Target, a glutathione S-transferase from Amborella trichopoda: MTSLEKFEGVKILGTWTSPFCLRVELALNLKGISYEYIEQDLRNKSPLLLQLNPVHKKAPVLIHNDKAISESLIILEYIDETWQKIAPLVPENAYKKALVRFWADFFERKVIETTIEFTENLKVFEHGVQKDFEGENPFFNGEIPGFLGVVVCSLSSWIKVLEMVSGERLVVTEKTCVLFMASCFQ

Starting binder, a nanobody numbered sequentially along its chain: QVQLVESGGGLVQAGGSLRLSCAASGFTASIPAAYWYRQAPGKEREWVAAIHLLYNLTRYADSVKGRFTISRDNAKNTVYLQMNSLKPEDTAVYYCNVYEMTGPDEYEEYWGQGTQVTVSA

Predicted complex (target, then binder):
């Protein structure tokens, strides 16, 4: 069987100012997929970015086989589906997969995208992942870094801001993200 | 408000080295990365290097790979650009740049005043 590396032609249009771009990079690194990173100037969006994502005109954009895919969570699903056998980000068990996706969606919609009740939603997130993953690390898929970790730990800088504003600390989440990020950048 | 002050520029012969500094009033958690850009007379500003301030990941433009190193001092709110094997083509005003997150997808842009680097043949 030919290696998946023979079909590499993967590029990221992104910037490290955006944690959503870091999500894509983490996922590719976890899969061991080589990529070219095309740095975007947030002030002066490149003609290529505007051509490839004319709807949102935003990074990240993943280019694979000359096809452009936008939106960080959609890109993560694409990566996991495309290189399914390499470091699967989601567990095989359907119920555990649903839990991983639930808390990723909750984090995105109720912690990141909201300006109202984020303090309470931070508490719900911290408690809920510990409860639902009882005795397991929610940011890992077994021994391998997983989908929820990619979604959450890429936003560590913004989580710090939210903690400072709210006065609420996510001590377990932060410690786990340190371990997660170390695993991603071996 | 974040203030950025570059220093360390000057005149140097080709093959020489300079170390630029970008002193910040503070790098808060809301500033995920810092950048060096440069602009030669009559040319567009171009990206040179980036560092992710939380994870110390670094990235470089192809024209400077292997010659330039971006780094930070954990204690001093300072980002550095070590420039080795300098070429006349590296002559430019060098700028430090950050963006501060004001939302998950919203940013405030900050630039230093720049420091001149001149590399003589």
């Amino acid at each position: 069987m030919t290696s998946l590396e023979k079909f590499e032609g993967v590029k990221i249009l992104g910037t490290w100012t955006s944690p959503f771009c870091l999500r894509v990079e983490l996922a590719l690194n976890l899969k061991g997929i080589s990529y070219e990173y095309i740095e975007q100037d947030l002030r002066n969006k490149s003609p290529l970015l505007l051509q490839l994502n004319p709807v949102h005109k935003k990074a990240p954009v993943l280019i694979h086989n000359d096809k452009a895919i936008s939106e960080s969570l959609i890109i993560l699903e694409y990566i996991d589906e495309t290189w399914q056998k390499i470091a699967p980000l989601v567990p095989e068990n359907a119920y555990k997969k649903a839990l991983v996706r639930f808390w990723a969606d909750f984090f995105e919609r109720k912690v990141i995208e909201t300006t109202i009740e984020f303090t309470e939603n931070l508490k719900v997130f911290e408690h809920g992942v510990q409860k639902d993953f009882e005795g397991e690390n929610p940011f890992f898929n077994g021994e391998i870094p997983g989908f929820l970790g990619v979604v959450v730990c890429s936003l560590s800088s913004w989580i710090k801001v939210l903690e400072m504003v709210s006065g609420e600390r996510l001590v377990v989440t932060e410690k786990t993200c340190v371990l997660f990020m170390a695993s991603c950048f071996q | 408000q974040v203030q950025l002050v570059e220093s360390g520029g000057g005149l140097v012969q080709a093959g020489g080295s300079l170390r630029l500094s970008c002193a910040a009033s503070g790098f808060t958690a809301s500033i995920p990365a810092a950048y060096w850009y440069r602009q030669a007379p009559g040319k567009e500003r171009e990206w040179v290097a980036a560092i992710h301030l939380l994870y110390n990941l670094t990235r470089y433009a192809d024209s400077v790979k292997g010659r330039f190193t971006i780094s930070r001092d954990n204690a001093k709110n300072t980002v550095y650009l070590q420039m080795n094997s300098l070429k006349p083509e590296d002559t430019a005003v060098y700028y430090c740049n950050v963006y501060e997150m004001t939302g998950p997808d919203e940013y405030e842009e900050y630039w230093g005043q720049g420091t001149q680097v001149t590399v003589s043949a």

The site on the target includes a loop carrying Trp16 and Thr17, the acidic Glu25 and Glu39, a loop bearing Leu42 and Arg43, and helical surface around Trp158 and Met181. All structures and binding outcomes here come from computational prediction, not measurement. Each variant is compared with the template, the best design so far, beginning with the starting binder.

For the R59V variant, the interface is predicted to be far weaker. Binder Arg59, in CDR2, packs against target Trp16 and Tyr37 and forms salt bridges with Glu25 and Glu39. Valine has neither its reach nor its charge, and no reliable binding pose emerges.

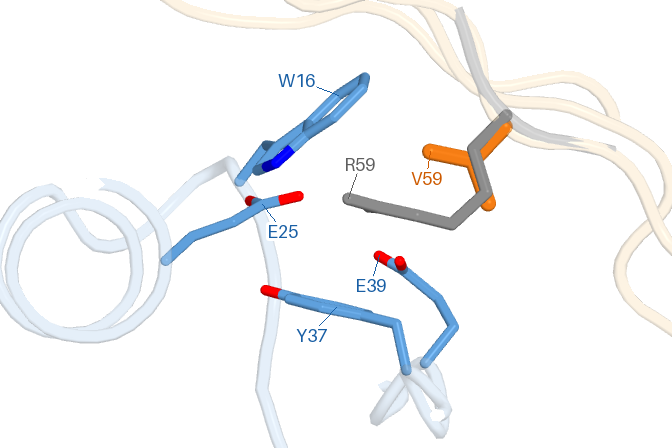
R59V laid onto the template's pose near Trp16, Glu25, Tyr37 and Glu39, with the old side chain gray, the new one orange and target residues blue. Throughout, dashed lines are the polar contacts of just the one model drawn; the text follows the consensus of the predictions, so the two can differ.

There is reason to expect that Y99W leaves binding about the same. In CDR3, tryptophan keeps tyrosine's packing on target Thr17 and Leu42, loses the hydrogen bond to Asp41, and reaches Arg43. With other contacts also shifting, gains and losses may cancel. Tyrosine stays.

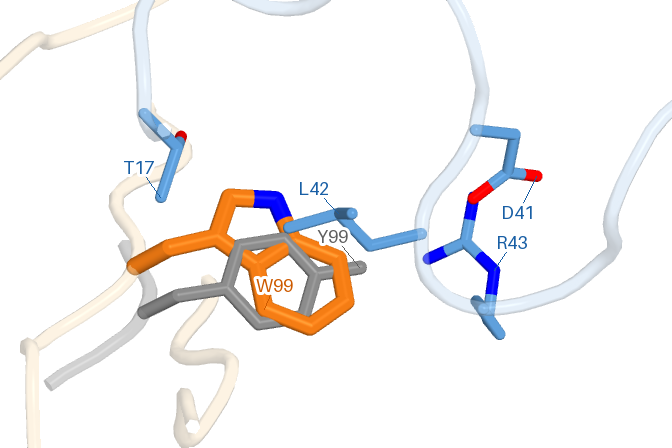
Y99W beside target Thr17, Asp41, Leu42 and Arg43.

If you make I51V, predicted binding stays put. Either side chain at this CDR2 position only grazes target Trp16, and the template is unchanged.

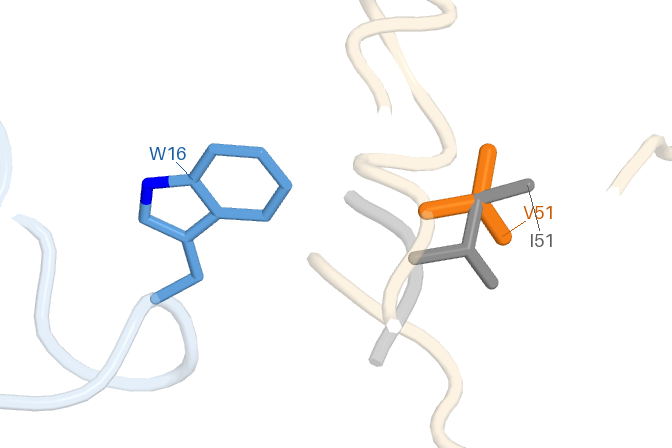
I51V beside target Trp16.

In the L54F variant, the modelled interaction is preserved. Leucine in CDR2 skims target Ser156 and Ser157, while phenylalanine rests against Ser157. A small polar residue probably offers the ring little, and leucine stays.

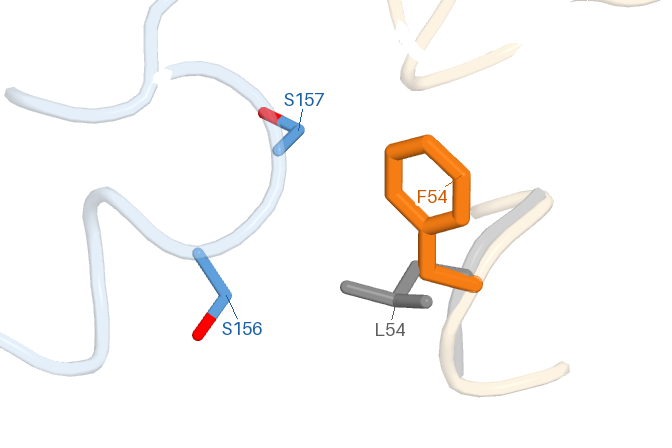
L54F beside target Ser156 and Ser157.

With R59M, the binder is expected to grip the target far less well. Methionine is long and flexible like arginine, but cannot form salt bridges to the target's glutamates, and no dependable pose is found. Length alone seems insufficient.

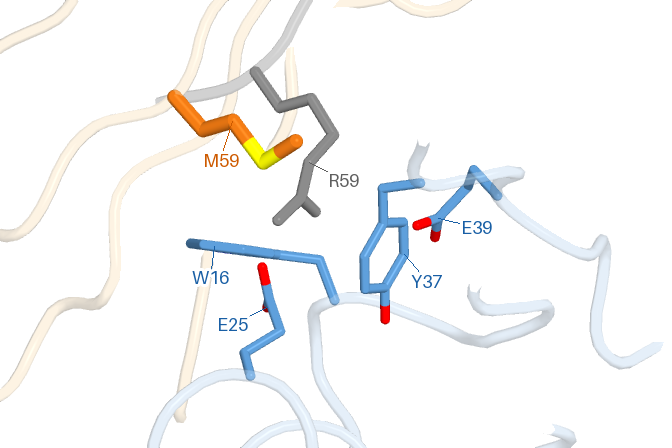
R59M near target Trp16, Glu25, Tyr37 and Glu39.

In the event of M101Y, predicted affinity falls sharply. Binder Met101, in CDR3, lies against target Pro19 and Trp158. Tyrosine yields no credible pose, perhaps because its rigid ring cannot fit where a flexible chain does.

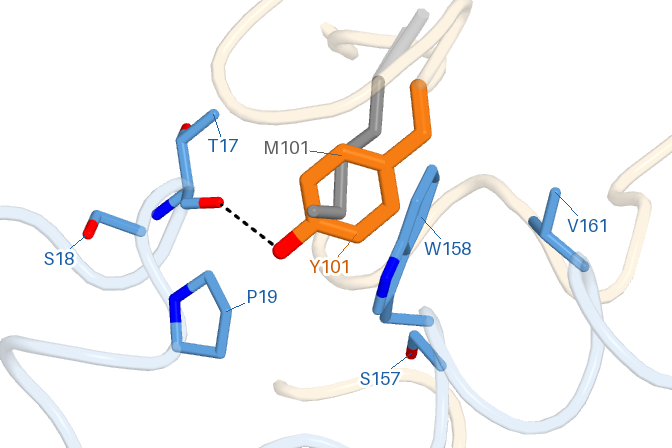
M101Y near target Pro19, Ser157, Trp158 and Val161.

For the R59D variant, the computed interface is much poorer. Aspartate still touches target Trp16, but loses the salt bridges and puts negative charge near the glutamates, which probably repel it. Binder Tyr35 also loses hydrogen bonds to target Thr15 and Thr17, and new contacts elsewhere do not compensate.

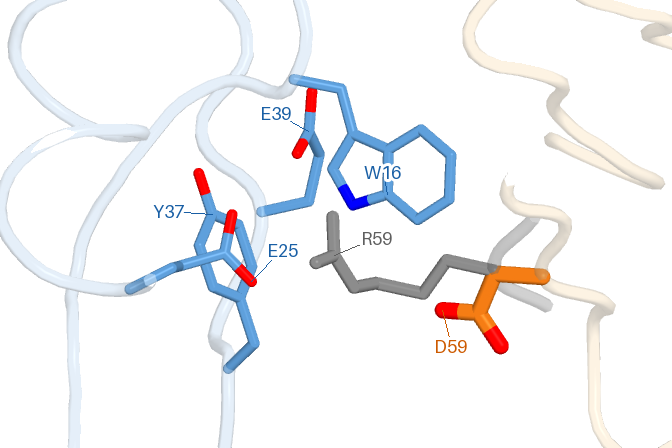
R59D with target Trp16, Glu25, Tyr37 and Glu39.

There is reason to expect that M101N makes binding far weaker. Asparagine keeps the contact with target Trp158 but loses Pro19. Taken with the tyrosine result, this suggests that the spot suits a side chain both nonpolar and pliable.

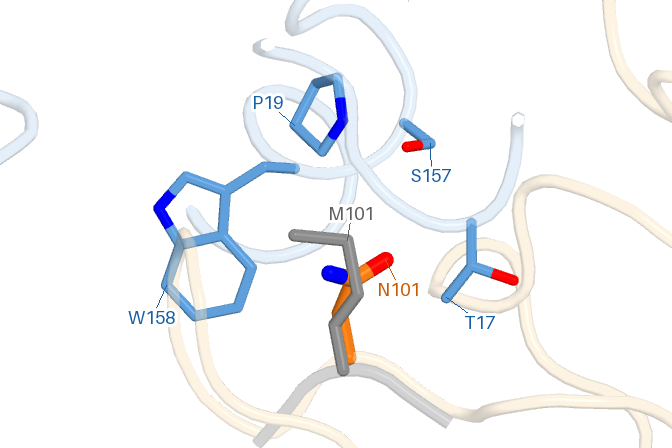
M101N with target Thr17, Pro19, Ser157 and Trp158.

If you make A33T, predicted binding goes up. Alanine in CDR1 packs only on target Trp16, whereas threonine also packs on Thr17 and hydrogen bonds to it, plausibly filling spare room. Binder Ser30 and Met101 gain contact with target Ser157, while binder Ala29 and Pro32 lose their packing and Tyr35 loses its bond to target Thr15. This variant becomes the template.

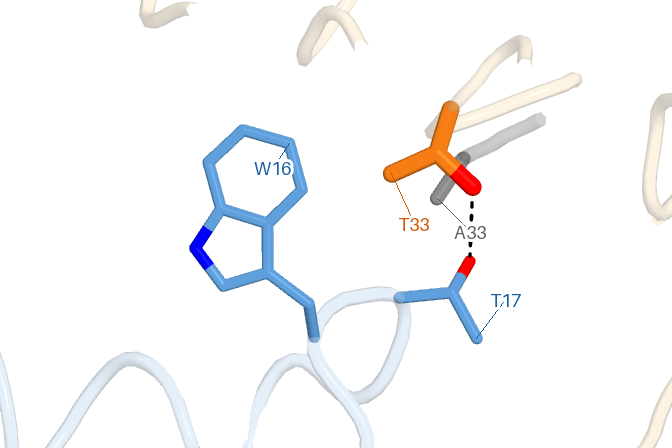
A33T beside target Trp16 and Thr17.

In the R59V variant of this new template, the modelled interaction is greatly weakened. Arginine here packs on target Trp16 and pairs with Glu39, and valine again gives no reliable pose. Binder Thr33 apparently cannot make up for the loss.

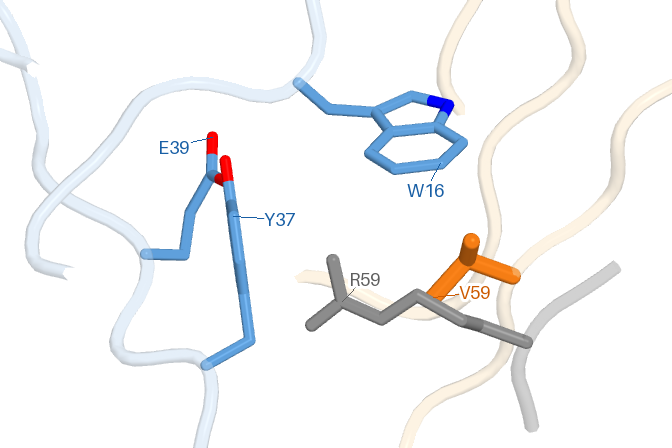
R59V near target Trp16, Tyr37 and Glu39.

With D105P, the predicted grip is far worse. Binder Asp105, in CDR3, hydrogen bonds to target Ser18 and packs on Phe20. Proline lacks a polar side chain and, following binder Pro104, may force the loop out of shape. No convincing pose results, so these explanations cannot be separated.

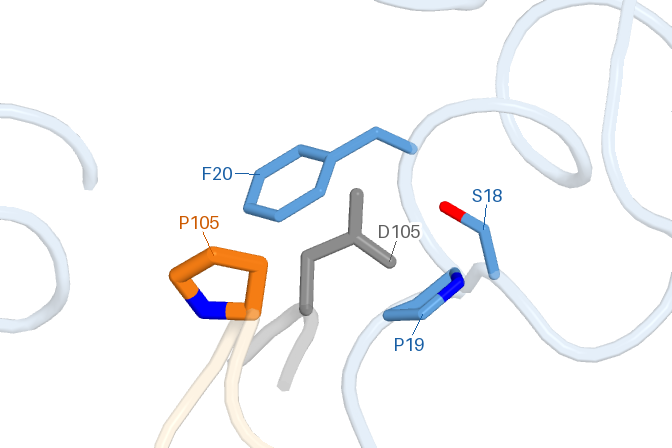
D105P laid onto the template's pose near target Ser18, Pro19 and Phe20.

In the event of Y35Q, affinity will probably decrease. In this template, CDR1 Tyr35 only brushes target Trp16 and Thr17, and glutamine brushes just Thr17. However, binder Thr33 loses its hydrogen bond to Thr17, and binder Pro104 leaves target Phe20. The ring may help by supporting the surrounding interface.

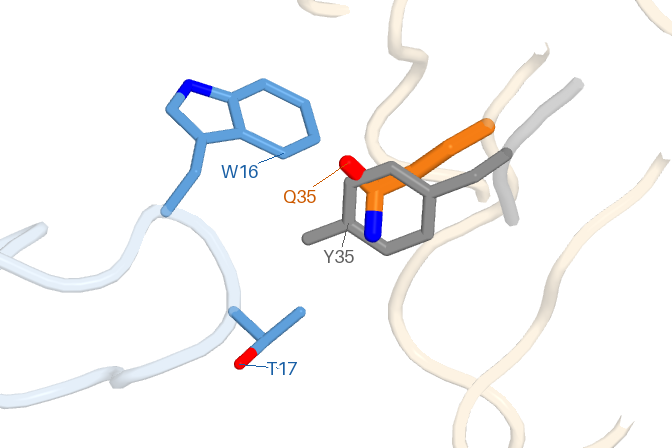
Y35Q beside target Trp16 and Thr17.

For the Y55G variant, the interface is predicted to be much weaker. Binder Tyr55, in CDR2, packs against target Leu22, Met181 and Phe185 and hydrogen bonds to the backbone of Cys153. Glycine makes no lasting contact, presumably leaving this hydrophobic patch uncovered. Binder Tyr99 also loses target Leu42.

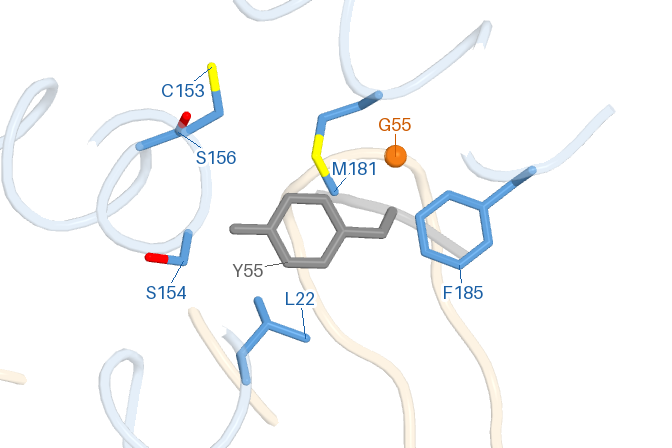
Y55G with target Leu22, Cys153, Met181 and Phe185.

There is reason to expect that H52V makes binding weaker. Histidine in CDR2 packs on target Trp16 and hydrogen bonds to its backbone. Valine keeps only the packing, which suggests that a polar group is useful here. Other contacts shift too, with binder Arg59 trading target Glu39 for Glu25.

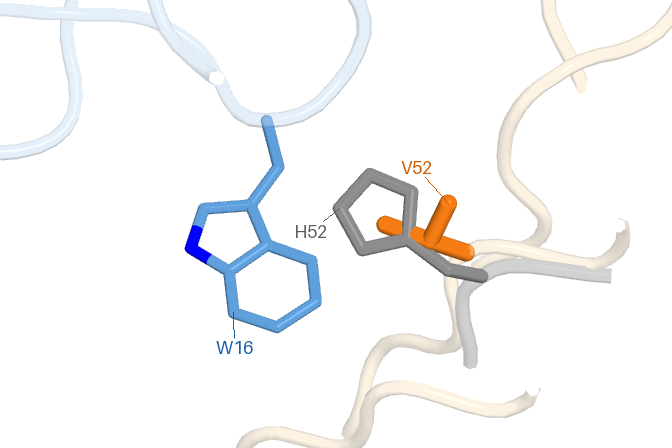
H52V beside target Trp16.

If you make I51V now, with Thr33 in the binder, computed binding goes up. Both side chains still only graze target Trp16, so the contacts do not explain why this mutation fares differently than before. The variant becomes the template.

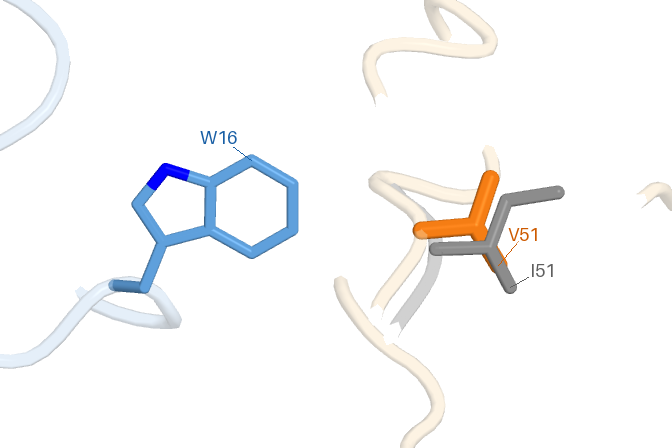
I51V beside target Trp16.

In the H52R variant, the predicted interaction is strengthened. Histidine in the current template only packs on target Trp16. Arginine keeps that contact, hydrogen bonds to the Trp16 backbone, reaches Leu22 and forms a salt bridge with Glu25. Length and positive charge, both missing in valine, seem to suit this acidic neighborhood. Binder Tyr55 loses its bond to target Cys153 and binder Leu57 leaves Trp16, but the mutation is carried forward.

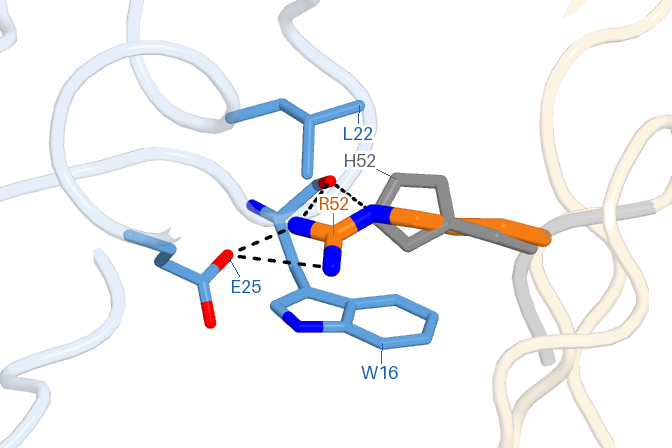
H52R with target Trp16, Leu22 and Glu25.

With T33V, the binder is expected to grip about as well. Valine has nearly threonine's shape and keeps the packing on target Trp16 and Thr17 without the hydrogen bond, while binder Pro32 gains contact with target Ser157. The earlier gain over alanine therefore probably owes more to shape than to the hydroxyl. Threonine stays.

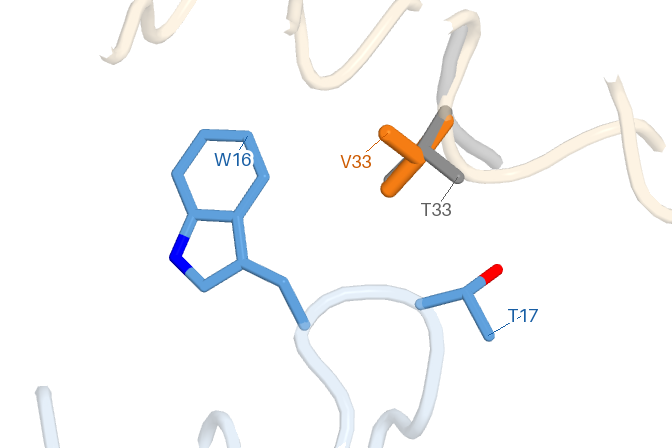
T33V beside target Trp16 and Thr17.

In the event of R59M on this template, predicted affinity decreases, though less steeply than before. Methionine keeps the packing on target Trp16 but loses the salt bridge to Glu39. Binder Arg52 may cushion the loss by pairing with target Glu25, although the template carries other mutations too. Arg59 stays.

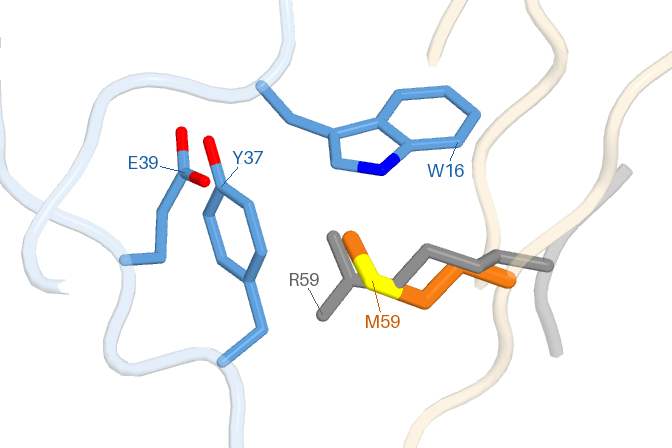
R59M near target Trp16, Tyr37 and Glu39.

The best design combines A33T, I51V and H52R, and is predicted to bind far better than the starting binder, with a confidently modelled interface: QVQLVESGGGLVQAGGSLRLSCAASGFTASIPTAYWYRQAPGKEREWVAAVRLLYNLTRYADSVKGRFTISRDNAKNTVYLQMNSLKPEDTAVYYCNVYEMTGPDEYEEYWGQGTQVTVSA

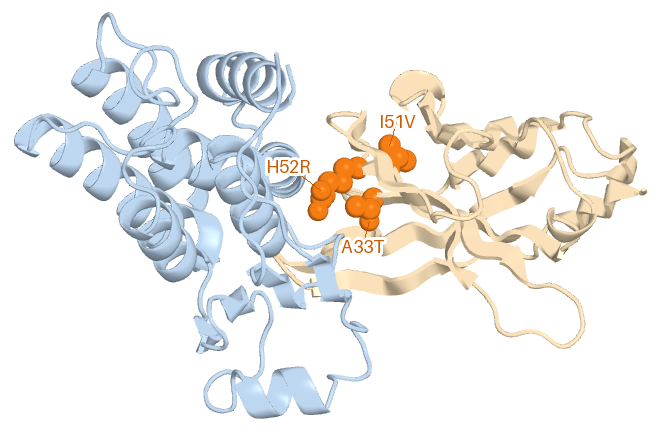
The whole final complex, with the target pale blue, the binder pale orange and side chains that differ from the start shown as orange spheres.

The predictions favor a binder that surrounds target Trp16 and brings long, positively charged side chains to the nearby glutamates: Arg52 for target Glu25 and Arg59 for target Glu39. They favor a small branched residue, threonine or valine, at binder position 33 against target Trp16 and Thr17, with Tyr35 nearby. They also favor keeping the aromatic Tyr55 against target Met181, the flexible, nonpolar Met101 against target Pro19 and Trp158, and Asp105 bonded to target Ser18.

Binder positions 54 and 99 tolerate the larger aromatic residues tried, without predicted benefit, and valine at 51 helps only in the later template, for no visible reason. The changes to avoid, by these predictions, are a neutral or acidic residue at 59, valine at 52, glutamine at 35, glycine at 55, a bulky ring or short polar side chain at 101, and proline at 105.